Reshaping a nanobody against a YHS domain protein

The target, a YHS domain-containing (seleno)protein from an uncultured Ruegeria species, or possibly one domain of it, reads: MFYTANGLAVSGYDAVTYFKIGTPMPGKPDISLMWKGAVWRFASEENRDRFERNPRAFAPQFGGYCAYAMVQGLLSSTDPRAWQIVDGKLYLTHSATIERVWKQNVSQNIREAEGHWPQVLYH

The starting binder, a nanobody numbered sequentially rather than by an antibody scheme, reads: QVQLQESGGGLVQPGGSLRLSCAASGSGAKKKVFGWYRQAPGKQRELVAAINKTGRTGYADSVKGRFTISRDNAKNTVYLQMNSLKPEDTAVYYCTADNFEEMAVYWGQGTQVTVSS

The two are predicted to dock like this:
Amino acid sequence: MFYTANGLAVSGYDAVTYFKIGTPMPGKPDISLMWKGAVWRFASEENRDRFERNPRAFAPQFGGYCAYAMVQGLLSSTDPRAWQIVDGKLYLTHSATIERVWKQNVSQNIREAEGHWPQVLYH
Amino acid sequence: QVQLQESGGGLVQPGGSLRLSCAASGSGAKKKVFGWYRQAPGKQRELVAAINKTGRTGYADSVKGRFTISRDNAKNTVYLQMNSLKPEDTAVYYCTADNFEEMAVYWGQGTQVTVSS
């Protein structure tokens, strides 16, 4: 299950561009696909094709819920511009403020967040 | 739910210091992650510093070593000590409280800091 804003994964941003060019970019409404109950938008057809071939390579960790909230076993919304890639995996956070404190202890934060995911979905 | 009131801005010469204060009121203020942002004329708003409820901090590279964020949980007040101020630090500074538990971010009204000779 993925966090969505108005049915859109990653608030309609292209999940591939974080990896391809290191920049969050809004996807186009007419370049999209449905995967795992969410609509995924892309900045180009090439990116959509790349995602379709291997969605798990680009999908954000913890279903795209806030990684910092996940440390505490909570679900929270995310800002697509508050992101970090760690060891080839995309993490999103609630705001630039939260991203900044998340980065201060990232290895421990990931370990603790993994202890809650995906069980937090079933509480 | 949370109201934020900044104070302590003003005009200061290069190399000078200012201390900004942000008084937080409302339910759950102690649990928030606080931040200071700034916005200079014609520029995008940028995060300057953040502090979580246990006192862990983070800073923008442009202010590391010169600015210090702190909080006094007894007074529900967040501070930004700004030392060695430069003309490029001139901006409106905003205090924020991030309540990711309720998926909300609260903003103060801003306080002007002007660094000029």

The site combines helical target residues, including Tyr68, Ala69, Gln72 and the stretch from Ala96 to Gln104, with loop residues such as Leu74 to Ser77, His94 and Ser95. The binder's CDR3 reaches those loops, while CDR1, CDR2 and framework residues Tyr37 and Leu47 meet the helices.

Nothing here is measured in a laboratory: every structure and every effect on binding is a computed prediction. Each variant is built on, and compared with, the best design so far, which we call the parent sequence.

1. We begin with Val33Thr/Gly58Leu/Asp98Ile/Glu101Asp. The binder's Val33 rests against target Ile98 and Val101, Gly58 grazes Arg100 and Gln104, Asp98 hydrogen-bonds to His94 and Ser95, and Glu101 leans on Leu74. With these substitutions, the binder is predicted to bind far less tightly. No reliable complex emerges. Isoleucine cannot make aspartate's side-chain hydrogen bonds, which is one possible cause among several.

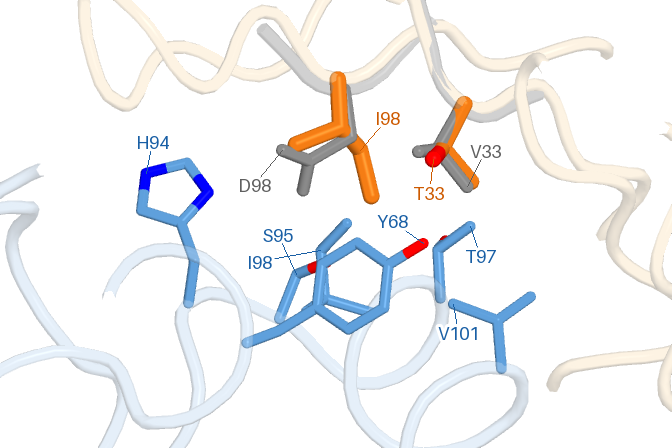
Val33Thr and Asp98Ile are overlaid on the parent's pose near target His94, Ser95 and Ile98, with old side chains gray, new ones orange and target residues blue. Each close-up shows one of several predicted models, with close polar atoms joined by dashes; the text follows the consensus of the predictions, so the two can differ.

2. Next comes Arg56Gly/Glu101Arg/Met103Ser. Arg56 skims target Val101 and Asn105, Glu101 lies against Leu74, and Met103 covers Ser76 and Ser77. What this produces is weaker predicted binding. Yet the binder's Arg101 adds a hydrogen bond to target Gln72, Ser103 bonds to Ser77, and Gly56 stays peripheral. The contacts do not explain the loss.

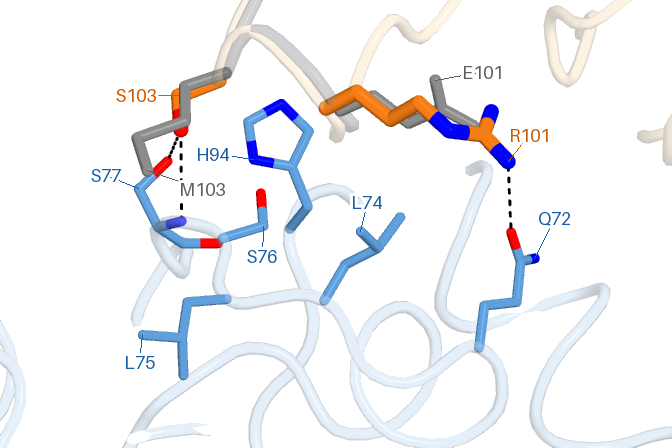
Met103Ser and Glu101Arg appear beside target Gln72, Leu74, Ser76 and Ser77.

3. In Val33Ile/Asn52Asp/Phe100Leu/Ala104Arg, Val33 starts against target Ile98 and Val101, Asn52 bonds to Tyr68, and Ala104 brushes His94. The binder's Phe100 nestles among target Tyr68, Ala69, Gln72, His94 and Ile98, its backbone bonded to Ser76. With these in place, predicted binding falls sharply, and the placement is uncertain. New charges at 52 and 104 may be hard to accommodate.

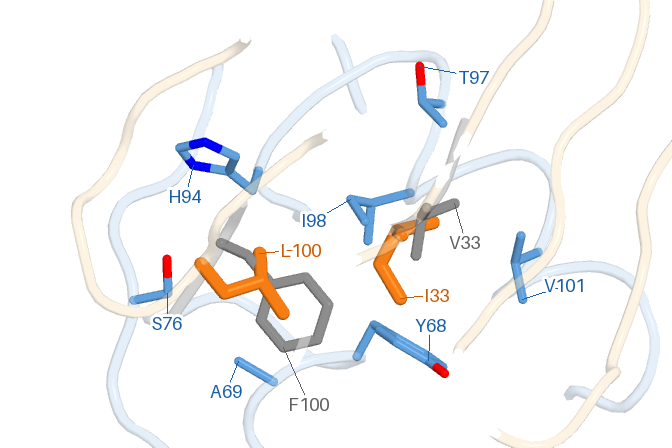
Phe100Leu and Val33Ile are shown with target Tyr68, His94, Ile98 and Val101.

4. Phe100Leu/Met103Gly/Ala104Arg changes the ring beside target Tyr68, the methionine over Ser76 and Ser77, and the alanine near His94. It yields a binder expected to grip the target much less firmly, with no dependable pose. This variant shares Phe100Leu and Ala104Arg with the previous one, so either could be responsible; glycine may also loosen CDR3.

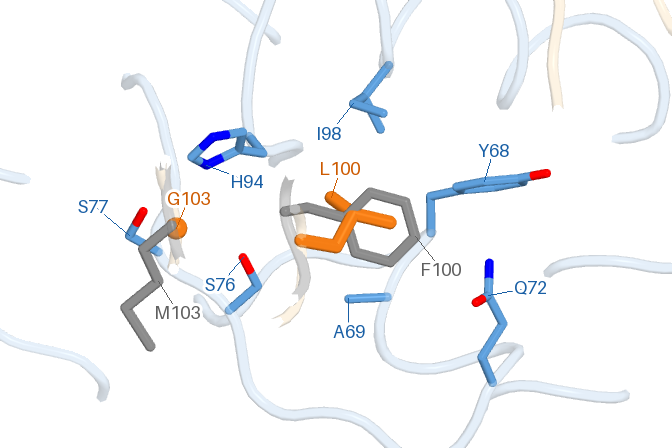
Phe100Leu and Met103Gly sit near target Tyr68, Ser76, Ser77 and Ile98.

5. Consider Phe34Pro/Gly58Ser/Phe100Ala. Phe34 hardly reaches target Thr97, Gly58 lies near Arg100 and Gln104, and Phe100 fills the pocket between Tyr68 and His94. When these enter the parent sequence, modelled binding declines steeply, leaving no trustworthy complex. Alanine probably underfills the pocket, and proline could distort the binder's strand.

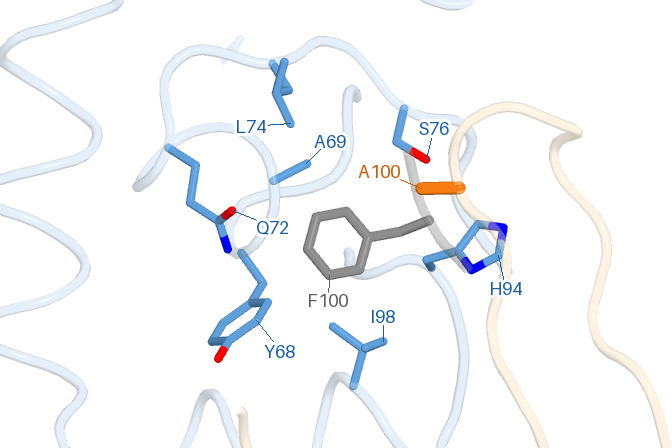
Phe100Ala is overlaid on the parent's pose among target Tyr68, Ala69, His94 and Ile98.

6. Asn52Phe/Arg56Asn/Glu101Asp replaces the binder's hydrogen-bond partner for target Tyr68, a light contact with Val101 and Asn105, and the residue against Leu74. In the prediction, the binder appears to bind far less tightly and cannot be placed with confidence. A bulky ring lacking asparagine's amide may fit poorly beside Tyr68.

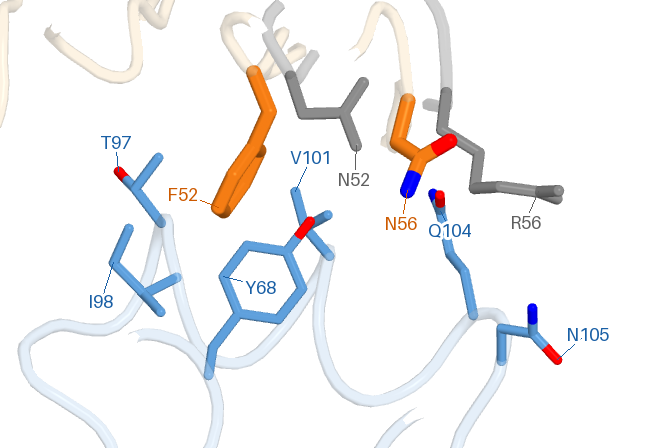
Asn52Phe and Arg56Asn face target Tyr68, Val101, Gln104 and Asn105.

7. Now take Thr57Trp/Tyr59Asp/Asp98Leu. Thr57 grazes target Gln104, Tyr59 makes a backbone hydrogen bond with Arg100, and Asp98 bonds to His94 and Ser95. The computed result is much weaker binding, without a credible pose. As in the first variant, a hydrocarbon replaces Asp98, perhaps leaving its polar partners unsatisfied, though the other substitutions may contribute.

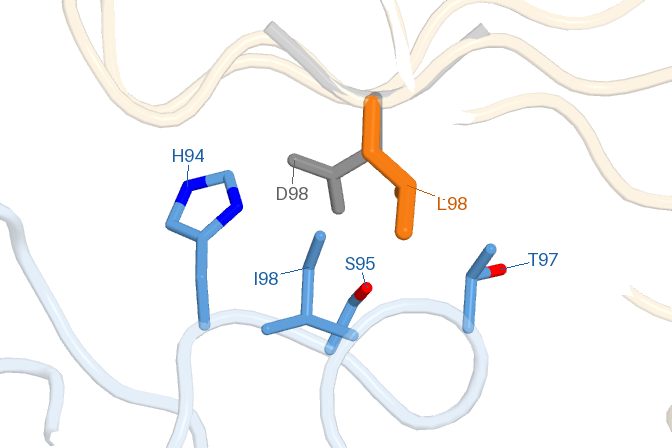
Asp98Leu is superimposed on the parent's pose beside target His94, Ser95 and Ile98.

8. In Lys53Arg/Phe100Leu/Met103Ser, the outgoing Lys53 just reaches target Gln72, Phe100 occupies the pocket by Tyr68, and Met103 lies over Ser76 and Ser77. With these in place, predicted binding rises greatly, and this becomes the parent sequence. Arg53 hydrogen-bonds to target Gln72, Leu100 keeps most pocket contacts and the backbone bond to Ser76, and Ser103 bonds to Ser76 and the Ser77 backbone. A small hydroxyl plausibly suits that polar loop. Both CDR3 substitutions appeared earlier in weaker variants, so credit belongs to the combination.

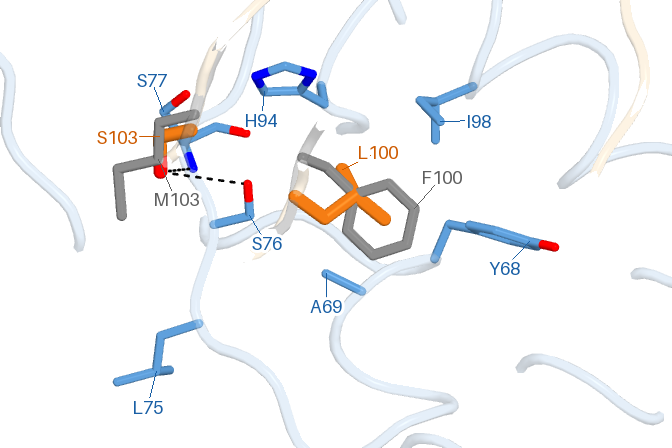
Phe100Leu and Met103Ser are drawn with target Tyr68, Ser76, Ser77 and Ile98.

9. Phe34Leu/Thr57Arg/Glu101Asn alters slight contacts with target Thr97 and Gln104, plus the glutamate against Leu74. The resulting binder is predicted to grip far less firmly than its parent, and its position is unresolved. These modest contacts explain little, although Phe34 may support the nanobody's own fold.

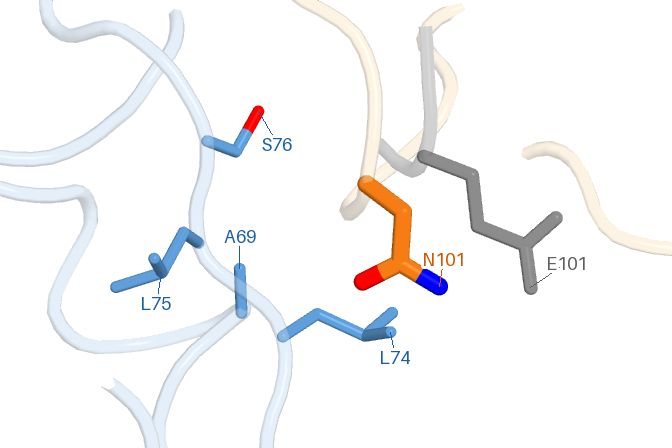
Glu101Asn is overlaid on the parent's pose near target Leu74 and Ser76.

10. We turn to Gly35Leu/Asp98Ser/Leu100Met. Gly35 sits close to target Thr97, Asp98 bonds to Ser95 while touching His94 and Ile98, and Leu100 fills the pocket. When these are introduced, expected binding declines drastically, with no reliable arrangement. There may be no room for leucine at 35, and serine may be too short at 98.

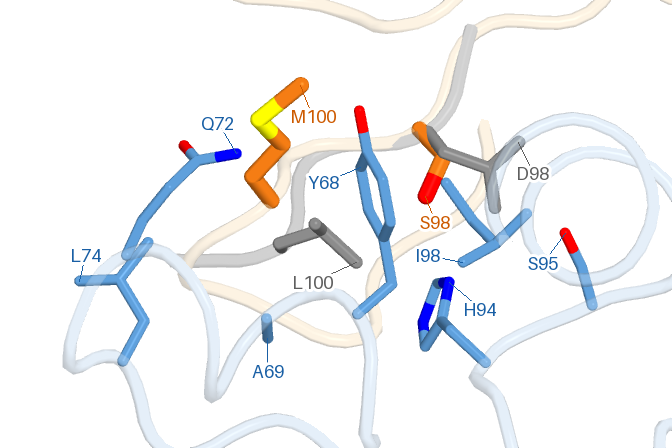
Leu100Met and Asp98Ser are laid onto the parent's pose by target Tyr68, His94 and Ser95.

11. In Ala50Met/Arg53Asn/Ala104Ser, Ala50 begins tucked against target Thr97 and Arg100, Arg53 bonds to Gln72, and Ala104 skims His94. With these substitutions, the modelled binder appears to bind much less tightly, and no convincing complex forms. Methionine could crowd the target helix where alanine fits snugly.

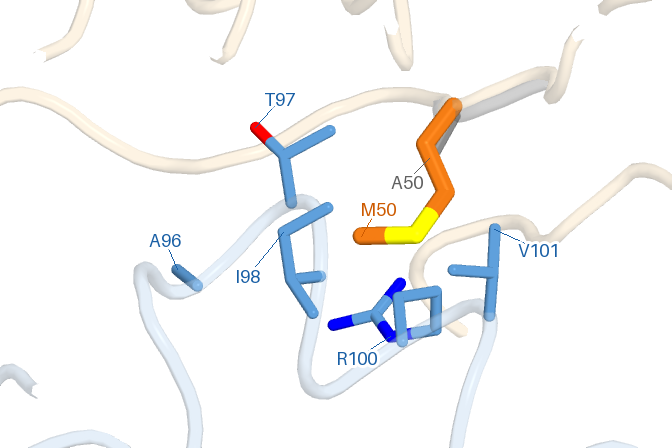
Ala50Met is superimposed on the parent's pose facing target Thr97, Arg100 and Val101.

12. Next is Lys32Leu/Val33Ile/Glu101Arg/Val105Thr. Lys32 has no lasting target contact, Val33 meets target Ile98 and Val101, Glu101 meets Leu74, and Val105 touches His94. What this produces is tighter predicted binding, and we carry all four forward. Ile33 now contacts target Tyr68 and Ile98, Thr105 hydrogen-bonds to His94, Arg101 stays against Leu74, and Leu32 remains uninvolved. The extra carbon at 33 and hydroxyl at 105 may improve the fit, but neither is tested alone, and Val33Ile and Glu101Arg both featured in earlier losses.

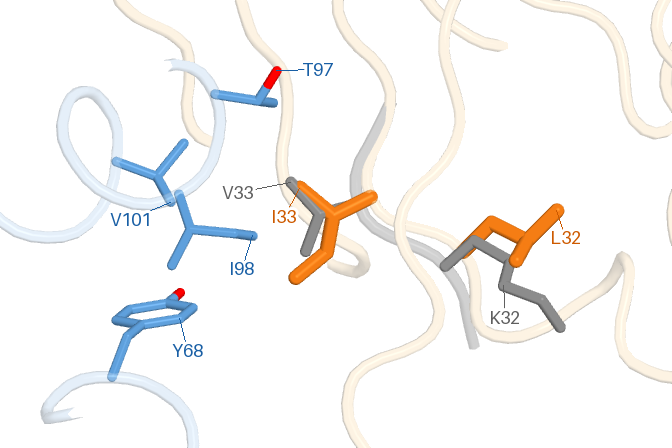
Val33Ile and Lys32Leu are shown with target Tyr68, Ile98 and Val101.

13. Arg101Leu/Ser103Gly/Ala104Ser changes residues that lean on target Leu74, bond to Ser76 and Ser77, and brush His94, respectively. With these in place, computed binding falls. Leu101 scarcely reaches target Leu74, and Gly103 keeps only a backbone bond to Ser77. Ser104 gains a backbone bond to His94, apparently too little to compensate.

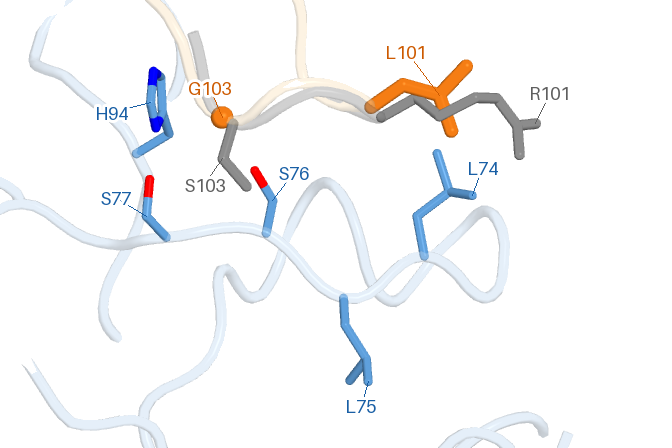
Ser103Gly and Arg101Leu appear alongside target Leu74, Ser76 and Ser77.

14. In Ile33Met/Ala50Tyr/Arg53His/Leu100Phe, the outgoing Ile33 touches target Tyr68 and Ile98, Ala50 meets Thr97 and Arg100, Arg53 bonds to Gln72, and Leu100 holds the pocket. This yields a binder predicted to grip far less firmly. The pose shifts: Met33 and Tyr50 reach target Val101, His53 engages Gln72 and Leu74, and Phe100 leaves Tyr68 and His94. The binder's Tyr37 and Leu47 lose target Ala96, and Tyr37 loses a hydrogen bond to Thr97. Tyrosine's bulk at 50 may pry the framework away.

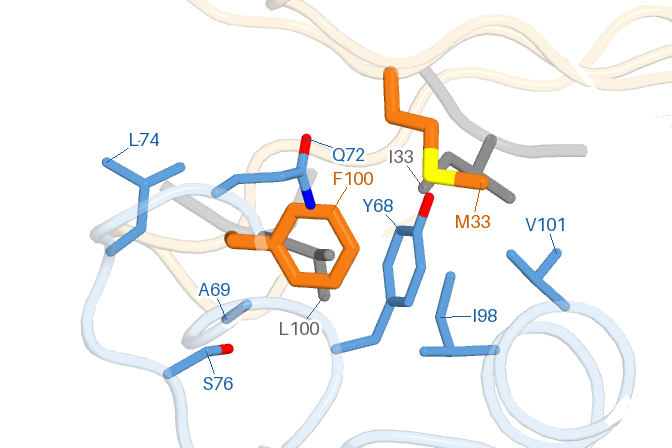
Leu100Phe and Ile33Met lie near target Tyr68, Gln72, Leu74 and Ile98.

15. Take Phe34Leu/Arg56His/Asp98Ser. Phe34 grazes target Thr97, Arg56 now rests on Gln104, and Asp98 bonds to Ser95. When these enter the parent sequence, predicted binding declines severely, and the pose is doubtful. Phe34Leu and Asp98Ser each recur from a weaker variant, so suspicion falls on both.

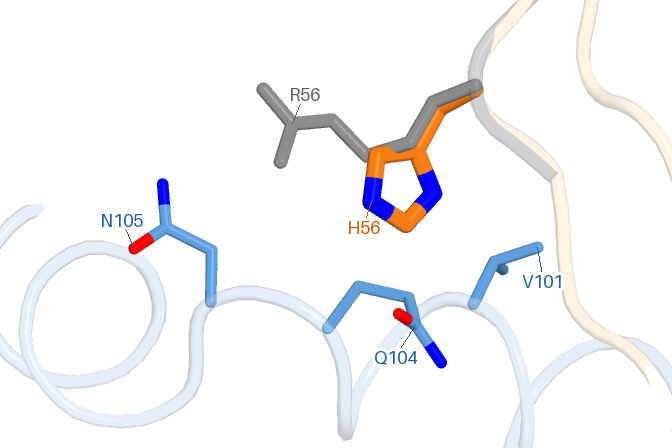
Arg56His is overlaid on the parent's pose near target Val101, Gln104 and Asn105.

16. In Tyr59Asp/Leu100Tyr/Ser103Asp, Tyr59 starts with its backbone bonded to target Arg100, Leu100 is in the pocket, and Ser103 bonds to Ser76 and Ser77. The binder is predicted to bind far less tightly. Asp59 keeps the backbone bond, Tyr100 bonds to target Gln72, and Asp103 bonds to Ser76, Ser77 and His94. However, the binder's Asn52 loses its bond to target Tyr68, and Arg53 its bond to Gln72. Burying more polar groups may cost more than the new bonds return.

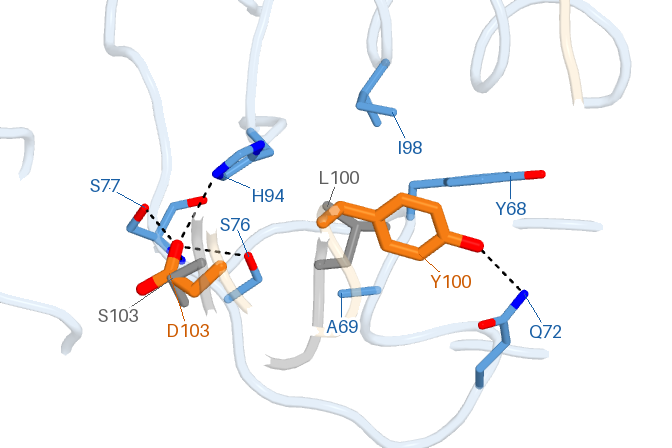
Leu100Tyr and Ser103Asp are drawn with target Gln72, Ser76, Ser77 and His94.

17. Arg53Thr/Arg56Gly/Ala104Leu replaces a hydrogen-bond partner of target Gln72, a contact with Gln104 and a light touch on His94. What it produces is essentially unaltered predicted binding, and the parent sequence stays. Thr53 has no steady contact, Gly56 skims target Val101, and Leu104 still only grazes His94. Both arginines therefore seem dispensable here, unless leucine offsets their loss.

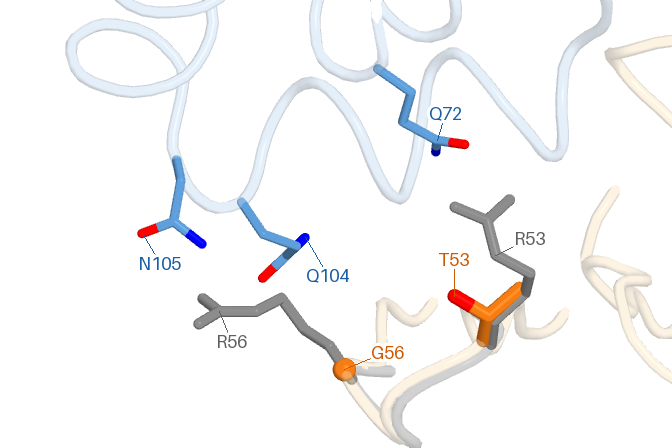
Arg56Gly and Arg53Thr are shown beside target Gln72, Gln104 and Asn105.

18. Tyr59Leu/Leu100Asn/Arg101Ser/Ser103Glu changes the residues at target Arg100, the pocket, Leu74 and the Ser76–Ser77 loop. With these in place, modelled binding falls a long way, and no secure pose is found. Asparagine probably suits the largely hydrophobic pocket poorly, though four simultaneous changes obscure the cause.

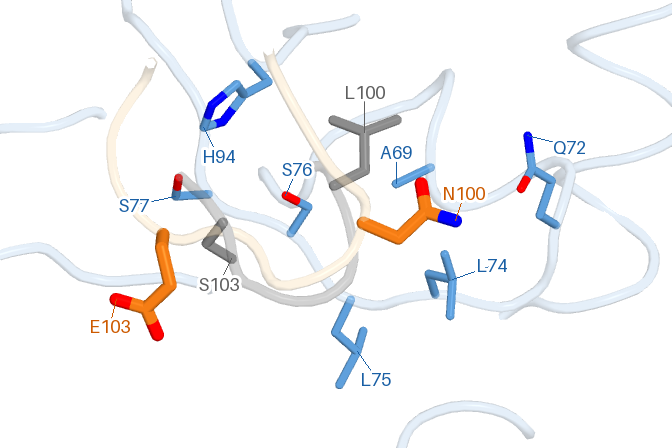
Leu100Asn and Ser103Glu are laid onto the parent's pose near target Ala69, Ser76, Ser77 and His94.

The best design overall is variant 12, carrying Lys32Leu/Val33Ile/Lys53Arg/Phe100Leu/Glu101Arg/Met103Ser/Val105Thr. It has a confidently modelled interface and far better predicted binding than the start.

Its sequence is: QVQLQESGGGLVQPGGSLRLSCAASGSGAKKLIFGWYRQAPGKQRELVAAINRTGRTGYADSVKGRFTISRDNAKNTVYLQMNSLKPEDTAVYYCTADNLRESATYWGQGTQVTVSS

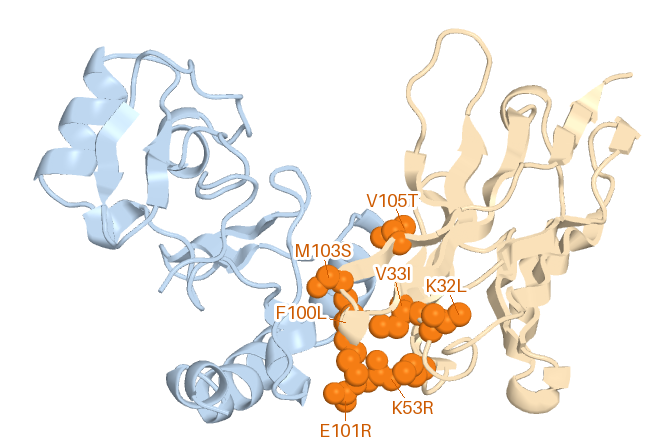
The whole final complex shows the target in pale blue and the binder in pale orange, with side chains that differ from the start as orange spheres.

So what does this target want? With the caution that substitutions always came in groups, the predictions favor a hydrophobic center: the binder's Leu100 and Ile33 against target Tyr68 and Ile98. Around it they favor compact polar side chains, with Asn52 bonding to target Tyr68, Asp98 to Ser95, Ser103 to Ser76 and Ser77, and Thr105 to His94. A long side chain at 101 covers target Leu74, and a small one at 50 lets the binder's Tyr37 and Leu47 lie against target Ala96 and Thr97. The arginines at 53 and 56 look more negotiable.

The predictions argue against bulk at binder positions 35 and 50, tiny or polar residues at 100, acids at 103 and arginine at 104. Every variant that replaces Phe34, Asn52, Tyr59 or Asp98 is predicted to bind far more weakly, so these are best kept. Above all, the predictions favor preserving the overall fit, since extra hydrogen bonds alone do not ensure a better design.